# Antibody Fv design against CheD

The target is the probable chemoreceptor glutamine deamidase CheD from Bacillota.

Target sequence: MSSDDIRVGIADYKIGQAPHRIMTVGLGSCIGTIIYDEKSKVGGLSHIMLPDSKPFSAKSDVNPAKFADTAIPLMYQQLKRRVPNGRFKAKVVGGANMFSFKSATSGTGNIGQRNAEAVMEVLKELRIPVVASHTGGNSGRTMIVDLDDFTCMVRIVHQDVIYI

Starting Fv, with heavy (H:) and light (L:) chains each numbered sequentially: VH: QVQLVQSGAEVKKPGASVKVSCKASGYDINDYGINWVRQAPGQGLEWMGWILPVFGDTDYAQKVQGRVTMTADTSTSTAYMDLRSLRSDDTAVYYCARINNFTEYARMDVWGQGTTVTVSS VL: DIVMTQTPLSLSVTPGQPASISCKSSQSVYDSGRGNQLYWYLQKPGQPPQLLIYEASNRYSGVPDRFSGSGSGTDFTLKISRVEAEDVGIYYCMQLRQLPLTFGQGTKVEIK

The predicted pose of the binder on its target:
């Protein structure tokens, strides 16, 4: 049933397996990242807001799921415990700029691009290949992943649905 | 409860400066942009500029370019607008307003209560 | 700069009657990825502006369904199906298509 979908909120991540779908809505400048193993049909979906946790390290109540550099490694550690011999791949969706100022000067506020770059860099450091992506631009997205075959449906605001 | 609370009213002479504060509560200031908008007595709304607190990036309206500096202190969740070389036509209510960039629809949804700045000789 | 022109500048409305406000932009505020970057605000007396409509036609959370927005490109309309006493104030359209952000000159709505 569609009510059995695993829903990942902003600044959160969850792990699931077949036969569920796992999804996250509201991807403006945020990034949805699915990391998965095809054989075991286990995947984790992360919804990060910011690229780098290090400026926040002095605060006592930092949510590691909010940042690319902490959320993705922590989720991957849990995936590896669950599937020690997994062959993990990733798909990445989001990173728009929802108030696009075409003539932005040096030091632009393009959070979406910074988030996408950070996620890609973390996945590269973890040696997780990115096999598909739909990032950038200025359109909001919803990311829905079928955990049976890891088909990723991307609902794009003001555009047709695509599959990656 | 999400809110923006601004500093109190100011009376200034021409040539002085004013620094208006805008304190965010109920949300993380690093998650949103902050716009500054002013309204002269009996007049409409005029955008002055914006800041992205998490990175410190700014854009300013041409009319105030060179006279305005927008900053943020993320440790105190407070944005600031510093307007220098004040003139009588800078008399206005100054508003801060947050703008989201994280969800599907950008919008300025929460505004501060306003800070009246009066510039008179 | 994108100039936003509102008409009328003032409305006097009998309670329960409809009201309609036009906003025209000097160039298109349509974006292929973000839709119509047109926003409506109400500024009640002594208060900051409050968001009513985003992206031309979407009601903000908590806004009554008697408010509706329509239009595209350069021509936009805000409608109030039945004006109530609490709807008194100045209505502004705003574009978020490009910097500088610009507002219409405002439409004052009063009750007769």
């Amino acid at each position: 049933m569609s009510s059995d979908d695993i829903r990942v909120g902003i600044a959160d991540y969850k792990i699931g397996q077949a036969p569920h779908r796992i999804m996250t809505v509201g991807l403006g400048s945020c990034i949805g990242t699915i990391i998965y193993d095809e054989k075991s049909k286990v995947g984790g979906l992360s919804h990060i807001m910011l690229p780098d946790s290090k400026p926040f390290s002095a605060k006592s109540d930092v949510n590691p799921a909010k940042f690319a550099d902490t959320a993705i490694p922590l989720m991957y550690q849990q995936l590896k415990r669950r599937v020690p011999n997994g062959r993990f791949k990733a798909k990445v969706v989001g990173g728009a700029n929802m108030f696009s100022f075409k003539s932005a000067t040096s030091g632009t506020g393009n959070i979406g691009q910074r988030n996408a770059e950070a996620v890609m860099e973390v996945l590269k450091e973890l040696r997780i290949p990115v096999v598909a992506s739909h990032t950038g631009g200025n359109s909001g997205r919803t990311m829905i992943v079928d955990l049976d075959d890891f088909t990723c449906m991307v609902r794009i605001v003001h555009q047709d649905v695509i599959y990656i | 409860q999400v809110q923006l609370v601004q500093s109190g009213a100011e009376v200034k002479k021409p040539g002085a400066s004013v620094k208006v504060s805008c304190k965010a509560s109920g949300y993380d200031i690093n998650d949103y942009g902050i716009n500054w908008v002013r309204q002269a007595p009996g007049q409409g709304l005029e955008w002055m500029g914006w800041i992205l607190p998490v990175f410190g990036d700014t854009d300013y309206a041409q009319k105030v370019q060179g006279r305005v500096t927008m900053t943020a202190d993320t440790s105190t969740s407070t944005a600031y607008m510093d307007l220098r070389s004040l003139r009588s036509d800078d008399t206005a209510v100054y508003y801060c307003a947050r703008i989201n960039n994280f969800t599907e629809y950008a919008r300025m949804d929460v505004w501060g209560q306003g800070t009246t700045v009066t510039v008179s000789s | 700069d994108i100039v936003m022109t509102q008409t009328p500048l003032s409305l006097s409305v009998t309670p329960g009657q409809p009201a309609s406000i036009s906003c025209k932009s000097s160039q298109s505020v349509y974006d292929s990825g973000r839709g119509n970057q047109l926003y409506w605000y109400l500024q009640k007396p002594g208060q900051p502006p409050q968001l009513l409509i985003y992206e031309a036609s979407n009601r903000y959370s908590g806004v009554p369904d008697r408010f509706s927005g329509s239009g595209s490109g350069t021509d936009f309309t805000l409608k109030i199906s039945r004006v109530e006493a609490e709807d008194v104030g100045i209505y502004y359209c705003m574009q978020l298509r490009q910097l500088p952000l610009t507002f219409g000159q405002g439409t004052k709505v009063e009750i007769k």

Every structure and outcome here comes from computational prediction, not from measurement.

## CDR-H3 and the light-chain loops

The binder with H:A106I/L:R34E is predicted to be a far weaker hit than the start, which remains the working design. Both original residues rest against target Met98, and L:Arg34 also hydrogen-bonds to its backbone and touches target Asn138. The variant cannot be placed reliably on the target. Glutamate cannot donate that hydrogen bond and isoleucine may crowd the methionine, so either could be responsible.

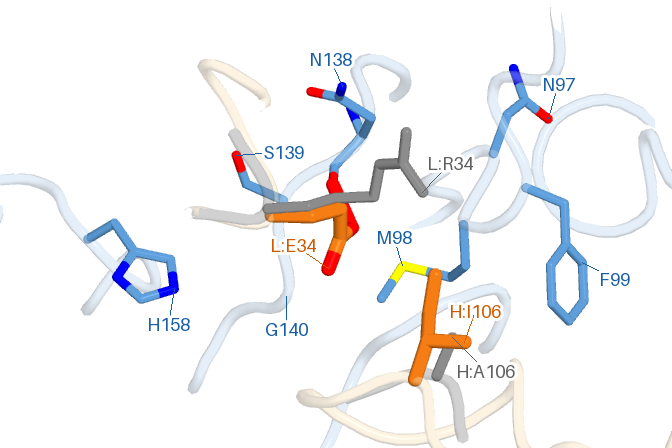
L:R34E/H:A106I near target Met98, Phe99 and Asn138, with old side chains in gray, new ones in orange and target residues in blue. Each close-up shows one of several predicted models, with close polar atoms joined by dashes; the text follows the consensus of the predictions, so the two can differ.

The predicted binding verdict on H:E104R/L:G33Q is much worse. In the working design, H:Glu104 lies against target Gly26, Gly140 and Val157, while the L:Gly33 backbone hydrogen-bonds to target Ser139. No dependable pose emerges for the variant. Added bulk at either site, or the charge reversal, may be to blame.

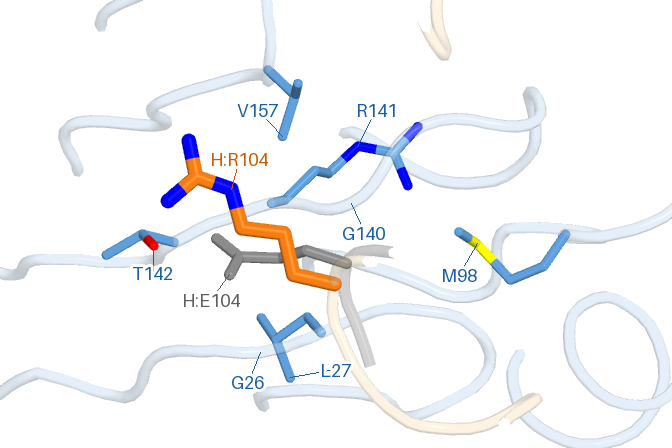
H:E104R with target Gly26, Gly140, Arg141 and Val157.

With H:I99L/L:G33A, modelled binding drops. H:Leu99 meets target Phe99 as isoleucine does, and L:Ala33 keeps the backbone bond to target Ser139 while adding contact with Asn138. CDR-L3 gains some packing, but L:Asp31 loses its hydrogen bond to target Asn138 and H:Ala106 leaves target Met98. Those losses may outweigh the gains, and the starting design stays.

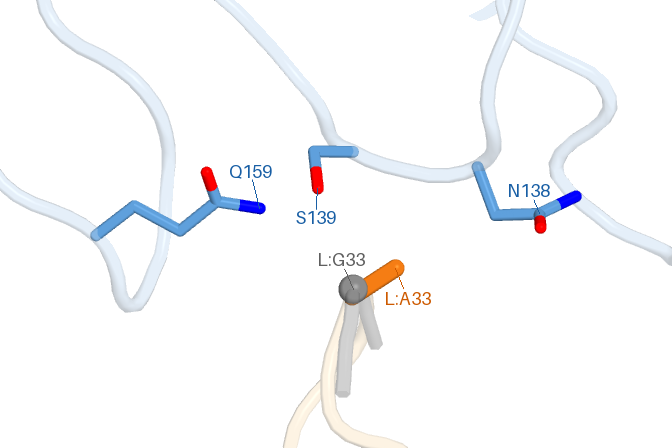
L:G33A beside target Asn138, Ser139 and Gln159.

The binder with H:N101H/L:R97F is a far stronger predicted hit and becomes the working design. H:His101 keeps asparagine's backbone bonds to target Ser29. It gives up bonds to the backbone of target Met98 and Phe99, but gains a side-chain bond to Ser29 and sits against Phe99 and Ile111. Histidine's ring can both hydrogen-bond and pack, which may suit this mixed site.

L:Arg97 has no steady partner, whereas L:Phe97 contacts target Lys102 and pairs with its backbone. Elsewhere, H:Trp50 reaches target Thr108 and H:Asp59 bonds to target Thr105, though H:Phe102 loses some packing. The gain belongs to the two substitutions jointly.

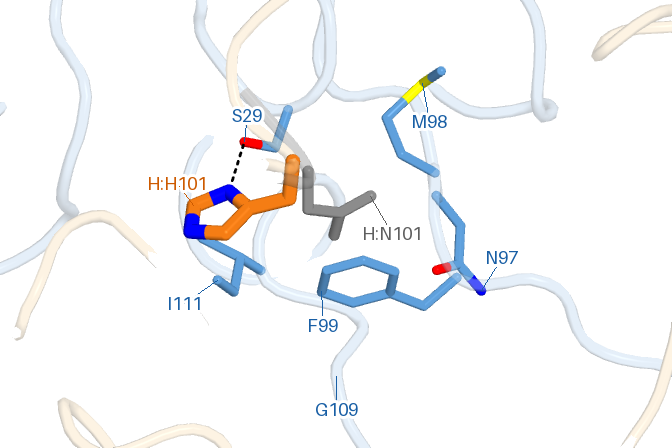
H:N101H among target Ser29, Met98, Phe99 and Ile111.

For H:F102P/L:Q98E, the computed verdict is much worse binding. H:Phe102 normally touches target Ile10 and Met49 and pairs its backbone with target Gly28, while L:Gln98 leans on target Lys102. The variant has no trustworthy pose. Proline lacks both an aromatic ring and a backbone NH, a plausible cause, though the new light-chain charge may contribute.

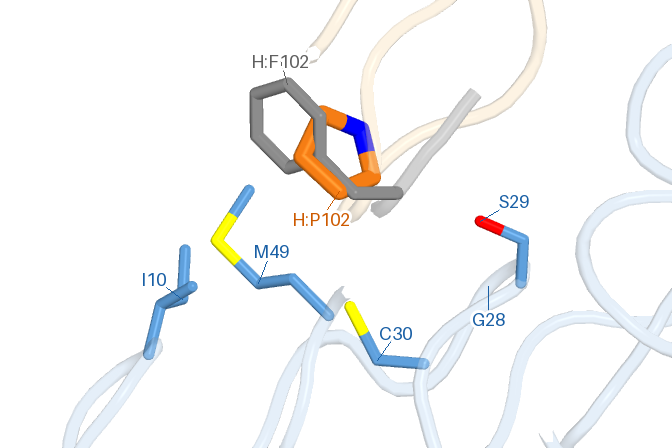
H:F102P near target Ile10, Gly28 and Met49.

With H:E104G/L:L96G, predicted binding falls sharply. The glycines remove the heavy-chain side chain lying on target Gly26, Gly140 and Val157 and the light-chain leucine touching target Phe101. Placement becomes uncertain, possibly through lost packing and more flexible loops.

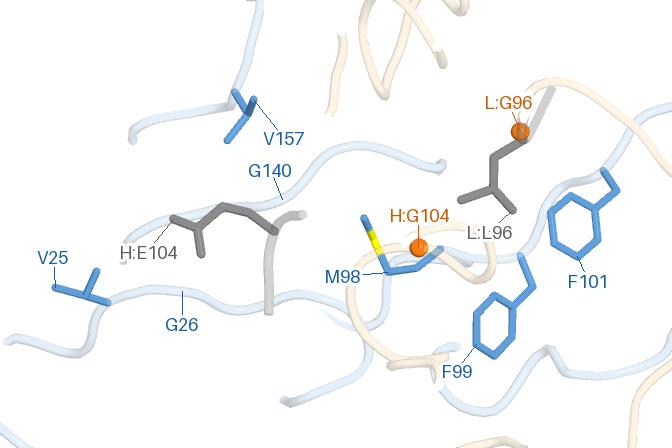
H:E104G/L:L96G laid onto the earlier design's pose, with target Gly26, Phe101, Gly140 and Val157.

## The CDR1 loops, CDR-H2 and neighbouring contacts

The binder with H:D31P/L:G33R is predicted to be a far weaker hit than the working design. H:Pro31 retains contact with target Met49 and adds Leu50, but cannot make aspartate's salt bridge to target Lys66. L:Arg33 keeps the backbone bond to target Ser139 and adds packing and a hydrogen bond at Asn138. The salt bridge from H:Asp57 to target Arg114 also disappears, suggesting that the new contacts do not repay the lost charge pairs.

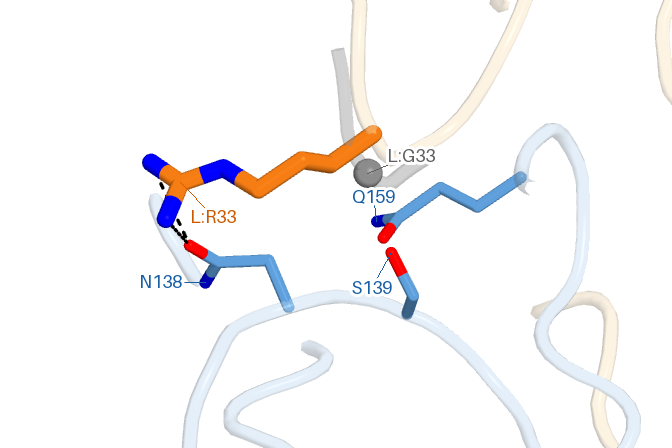
L:G33R alongside target Asn138, Ser139 and Gln159.

The modelled verdict on H:N100L/H:E104T is much worse binding. H:Asn100 only grazes target Phe99, whereas H:Glu104 rests on target Gly26, Gly140 and Val157. With no reliable pose, the new contacts are unknown. Short, branched threonine may fit that surface poorly, or leucine may alter the loop's shape.

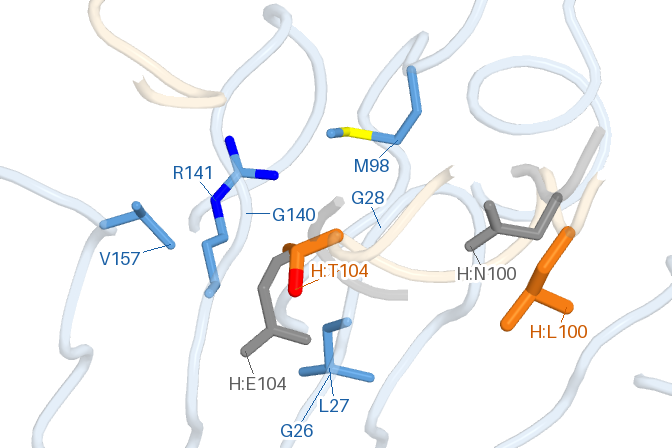
H:N100L/H:E104T with target Gly26, Met98, Gly140 and Val157.

With H:G33L/H:D57E, predicted binding rises, and both substitutions enter the working design. H:Gly33 makes no steady contact, but leucine reaches target Phe99 and Thr108, apparently filling unused space. H:Glu57 preserves the salt bridge to target Arg114 and touches Gly107, replacing aspartate's contacts with Thr108 and the Gly109 backbone. The H:Thr58 backbone also gains a bond to target Ser106. Either substitution could carry the improvement.

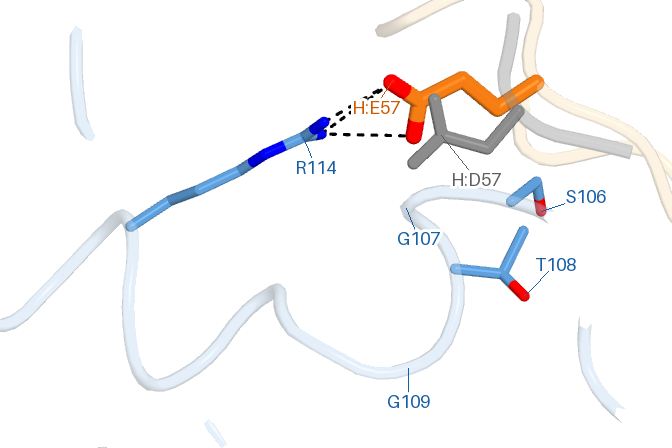
H:D57E near target Gly107, Thr108, Gly109 and Arg114.

The binder with H:V54I/L:L96I is a weaker predicted hit. H:Ile54 touches target Leu50 and Phe56 just as valine does, so its extra carbon finds no new partner. L:Ile96 keeps leucine's contact with target Phe99 but loses Phe101, which also parts from L:Arg34. Poorer packing around that ring is a plausible explanation.

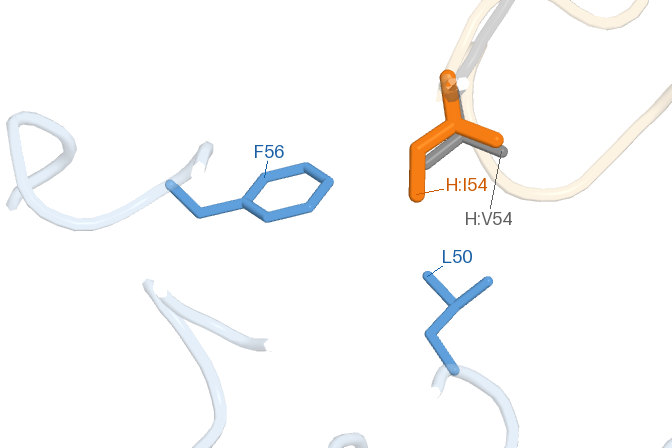
H:V54I against target Leu50 and Phe56.

## The CDR-H3 tip and its flanking loops

For H:E57D/H:H101G, the predicted verdict is much worse binding. H:Asp57 loses contact with target Gly107 but still pairs with Arg114. H:Gly101 only skims the target, without histidine's bonds to target Ser29 or its packing against Phe99 and Ile111. Since earlier working designs accommodate H:Asp57, the glycine is the likelier cause.

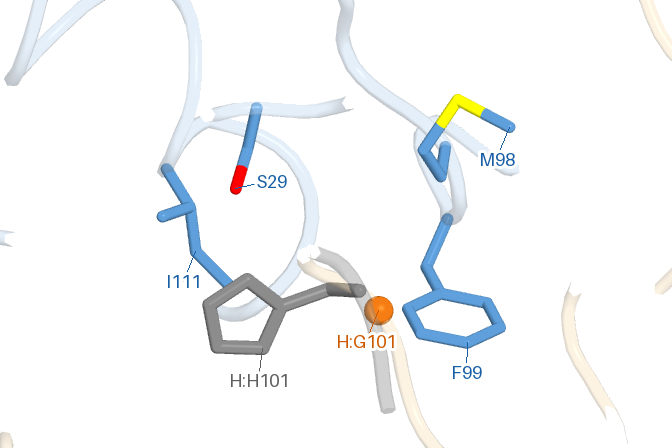
H:H101G with target Ser29, Met98, Phe99 and Ile111.

With H:T103S/L:F97I, modelled binding holds steady, and the working design is unchanged. H:Thr103 and H:Ser103 both just brush target Gly26, Gly28 and Met98. L:Phe97 by now only grazes target Phe101, as does isoleucine. Such marginal contacts may explain the tolerance, and the light-chain ring appears dispensable in this setting.

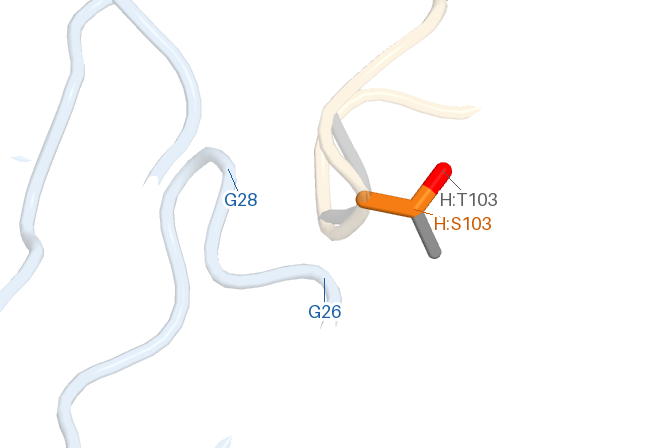
H:T103S beside target Gly26 and Gly28.

The binder with H:F55Q/H:H101W is computed to be a far weaker hit. H:Phe55 lies against target Pro51 and Arg114, whereas glutamine makes only glancing contacts. H:Trp101 still meets target Phe99 and Ile111 but keeps only part of histidine's hydrogen bonding to Ser29. Despite new polar contacts elsewhere, H:Glu57 loses its salt bridge to target Arg114. The missing phenyl ring and the bulkier indole may both contribute.

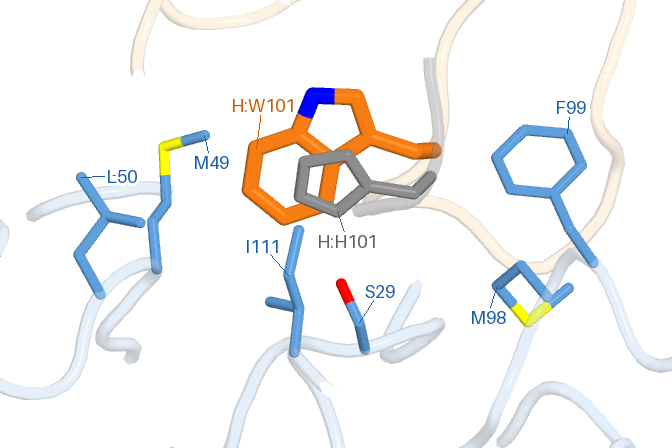
H:H101W among target Ser29, Met49, Phe99 and Ile111.

The predicted binding verdict on H:L52G/H:F102W is much worse. H:Leu52 nestles against target Thr108 and Ile111, while glycine scarcely reaches Thr108. H:Trp102 retains phenylalanine's contacts with target Ile10, Met49 and Gly28 and adds Cys30. H:Thr58 loses its bond to target Ser106. This points toward weakened CDR-H2 support, although a cost from tryptophan cannot be excluded.

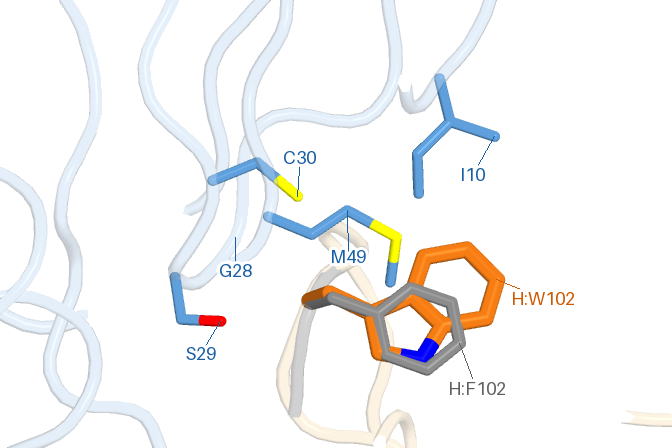
H:F102W near target Ile10, Gly28, Cys30 and Met49.

With H:N100V/H:E104S, modelled binding drops, and neither substitution is kept. H:Val100, like asparagine, hardly meets target Phe99. H:Ser104 replaces glutamate's packing against target Gly140 and Val157 with faint contacts, probably because it is too short. CDR-H2 also loses hydrogen bonds at target Thr105 and Ser106, which the local changes do not explain.

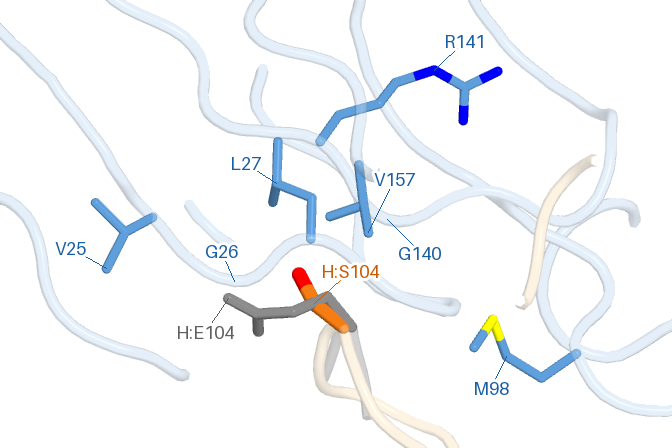
H:E104S with target Gly26, Gly140 and Val157.

## The whole interface

The best design carries H:G33L/H:D57E/H:N101H/L:R97F. It is predicted to bind far better than the start, and its interface is modelled with confidence.

Final sequence: VH: QVQLVQSGAEVKKPGASVKVSCKASGYDINDYLINWVRQAPGQGLEWMGWILPVFGETDYAQKVQGRVTMTADTSTSTAYMDLRSLRSDDTAVYYCARINHFTEYARMDVWGQGTTVTVSS VL: DIVMTQTPLSLSVTPGQPASISCKSSQSVYDSGRGNQLYWYLQKPGQPPQLLIYEASNRYSGVPDRFSGSGSGTDFTLKISRVEAEDVGIYYCMQLFQLPLTFGQGTKVEIK

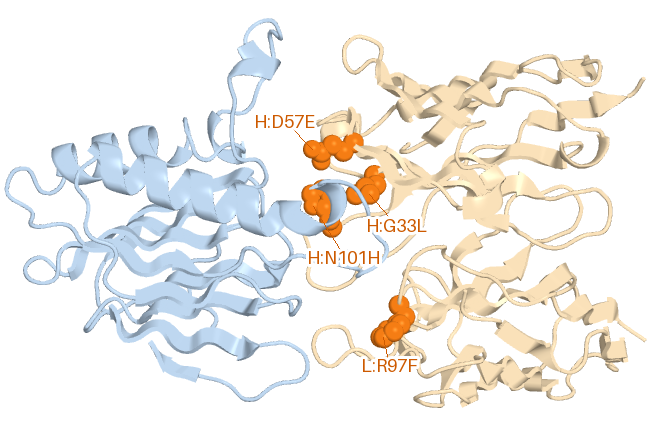
The final complex, with the target in pale blue, the binder in pale orange and side chains that differ from the start as orange spheres.

Because every variant pairs two substitutions, preferences at single positions are inferences. The predictions favor a CDR-H3 hydrogen-bonded to target Gly28 and Ser29. H:His101 supplies a modest polar ring there, H:Phe102 an aromatic contact with target Ile10 and Met49, and H:Glu104 the reach to target Gly140 and Val157.

They also favor hydrophobic cover for target Phe99 and Phe101, provided by H:Leu33, H:Trp50, H:Ile99 and L:Leu96, with further packing from H:Leu52, H:Val54 and H:Phe55. Acidic side chains suit the target's basic residues: H:Asp28 and H:Asp31 face target Lys66, and H:Glu57 faces target Arg114. Near target Met98, Asn138 and Ser139, the favored arrangement keeps tiny L:Gly33 and long L:Arg34. The lightly engaged H:Thr103 and L:Phe97 allow some variation.

The predictions argue against trimming packing residues to glycine, putting proline at H:Asp31 or H:Phe102, and reversing the charge of H:Glu104 or L:Arg34. Variants that shorten H:Glu104, enlarge L:Gly33 or make H:His101 much smaller or larger are also disfavored.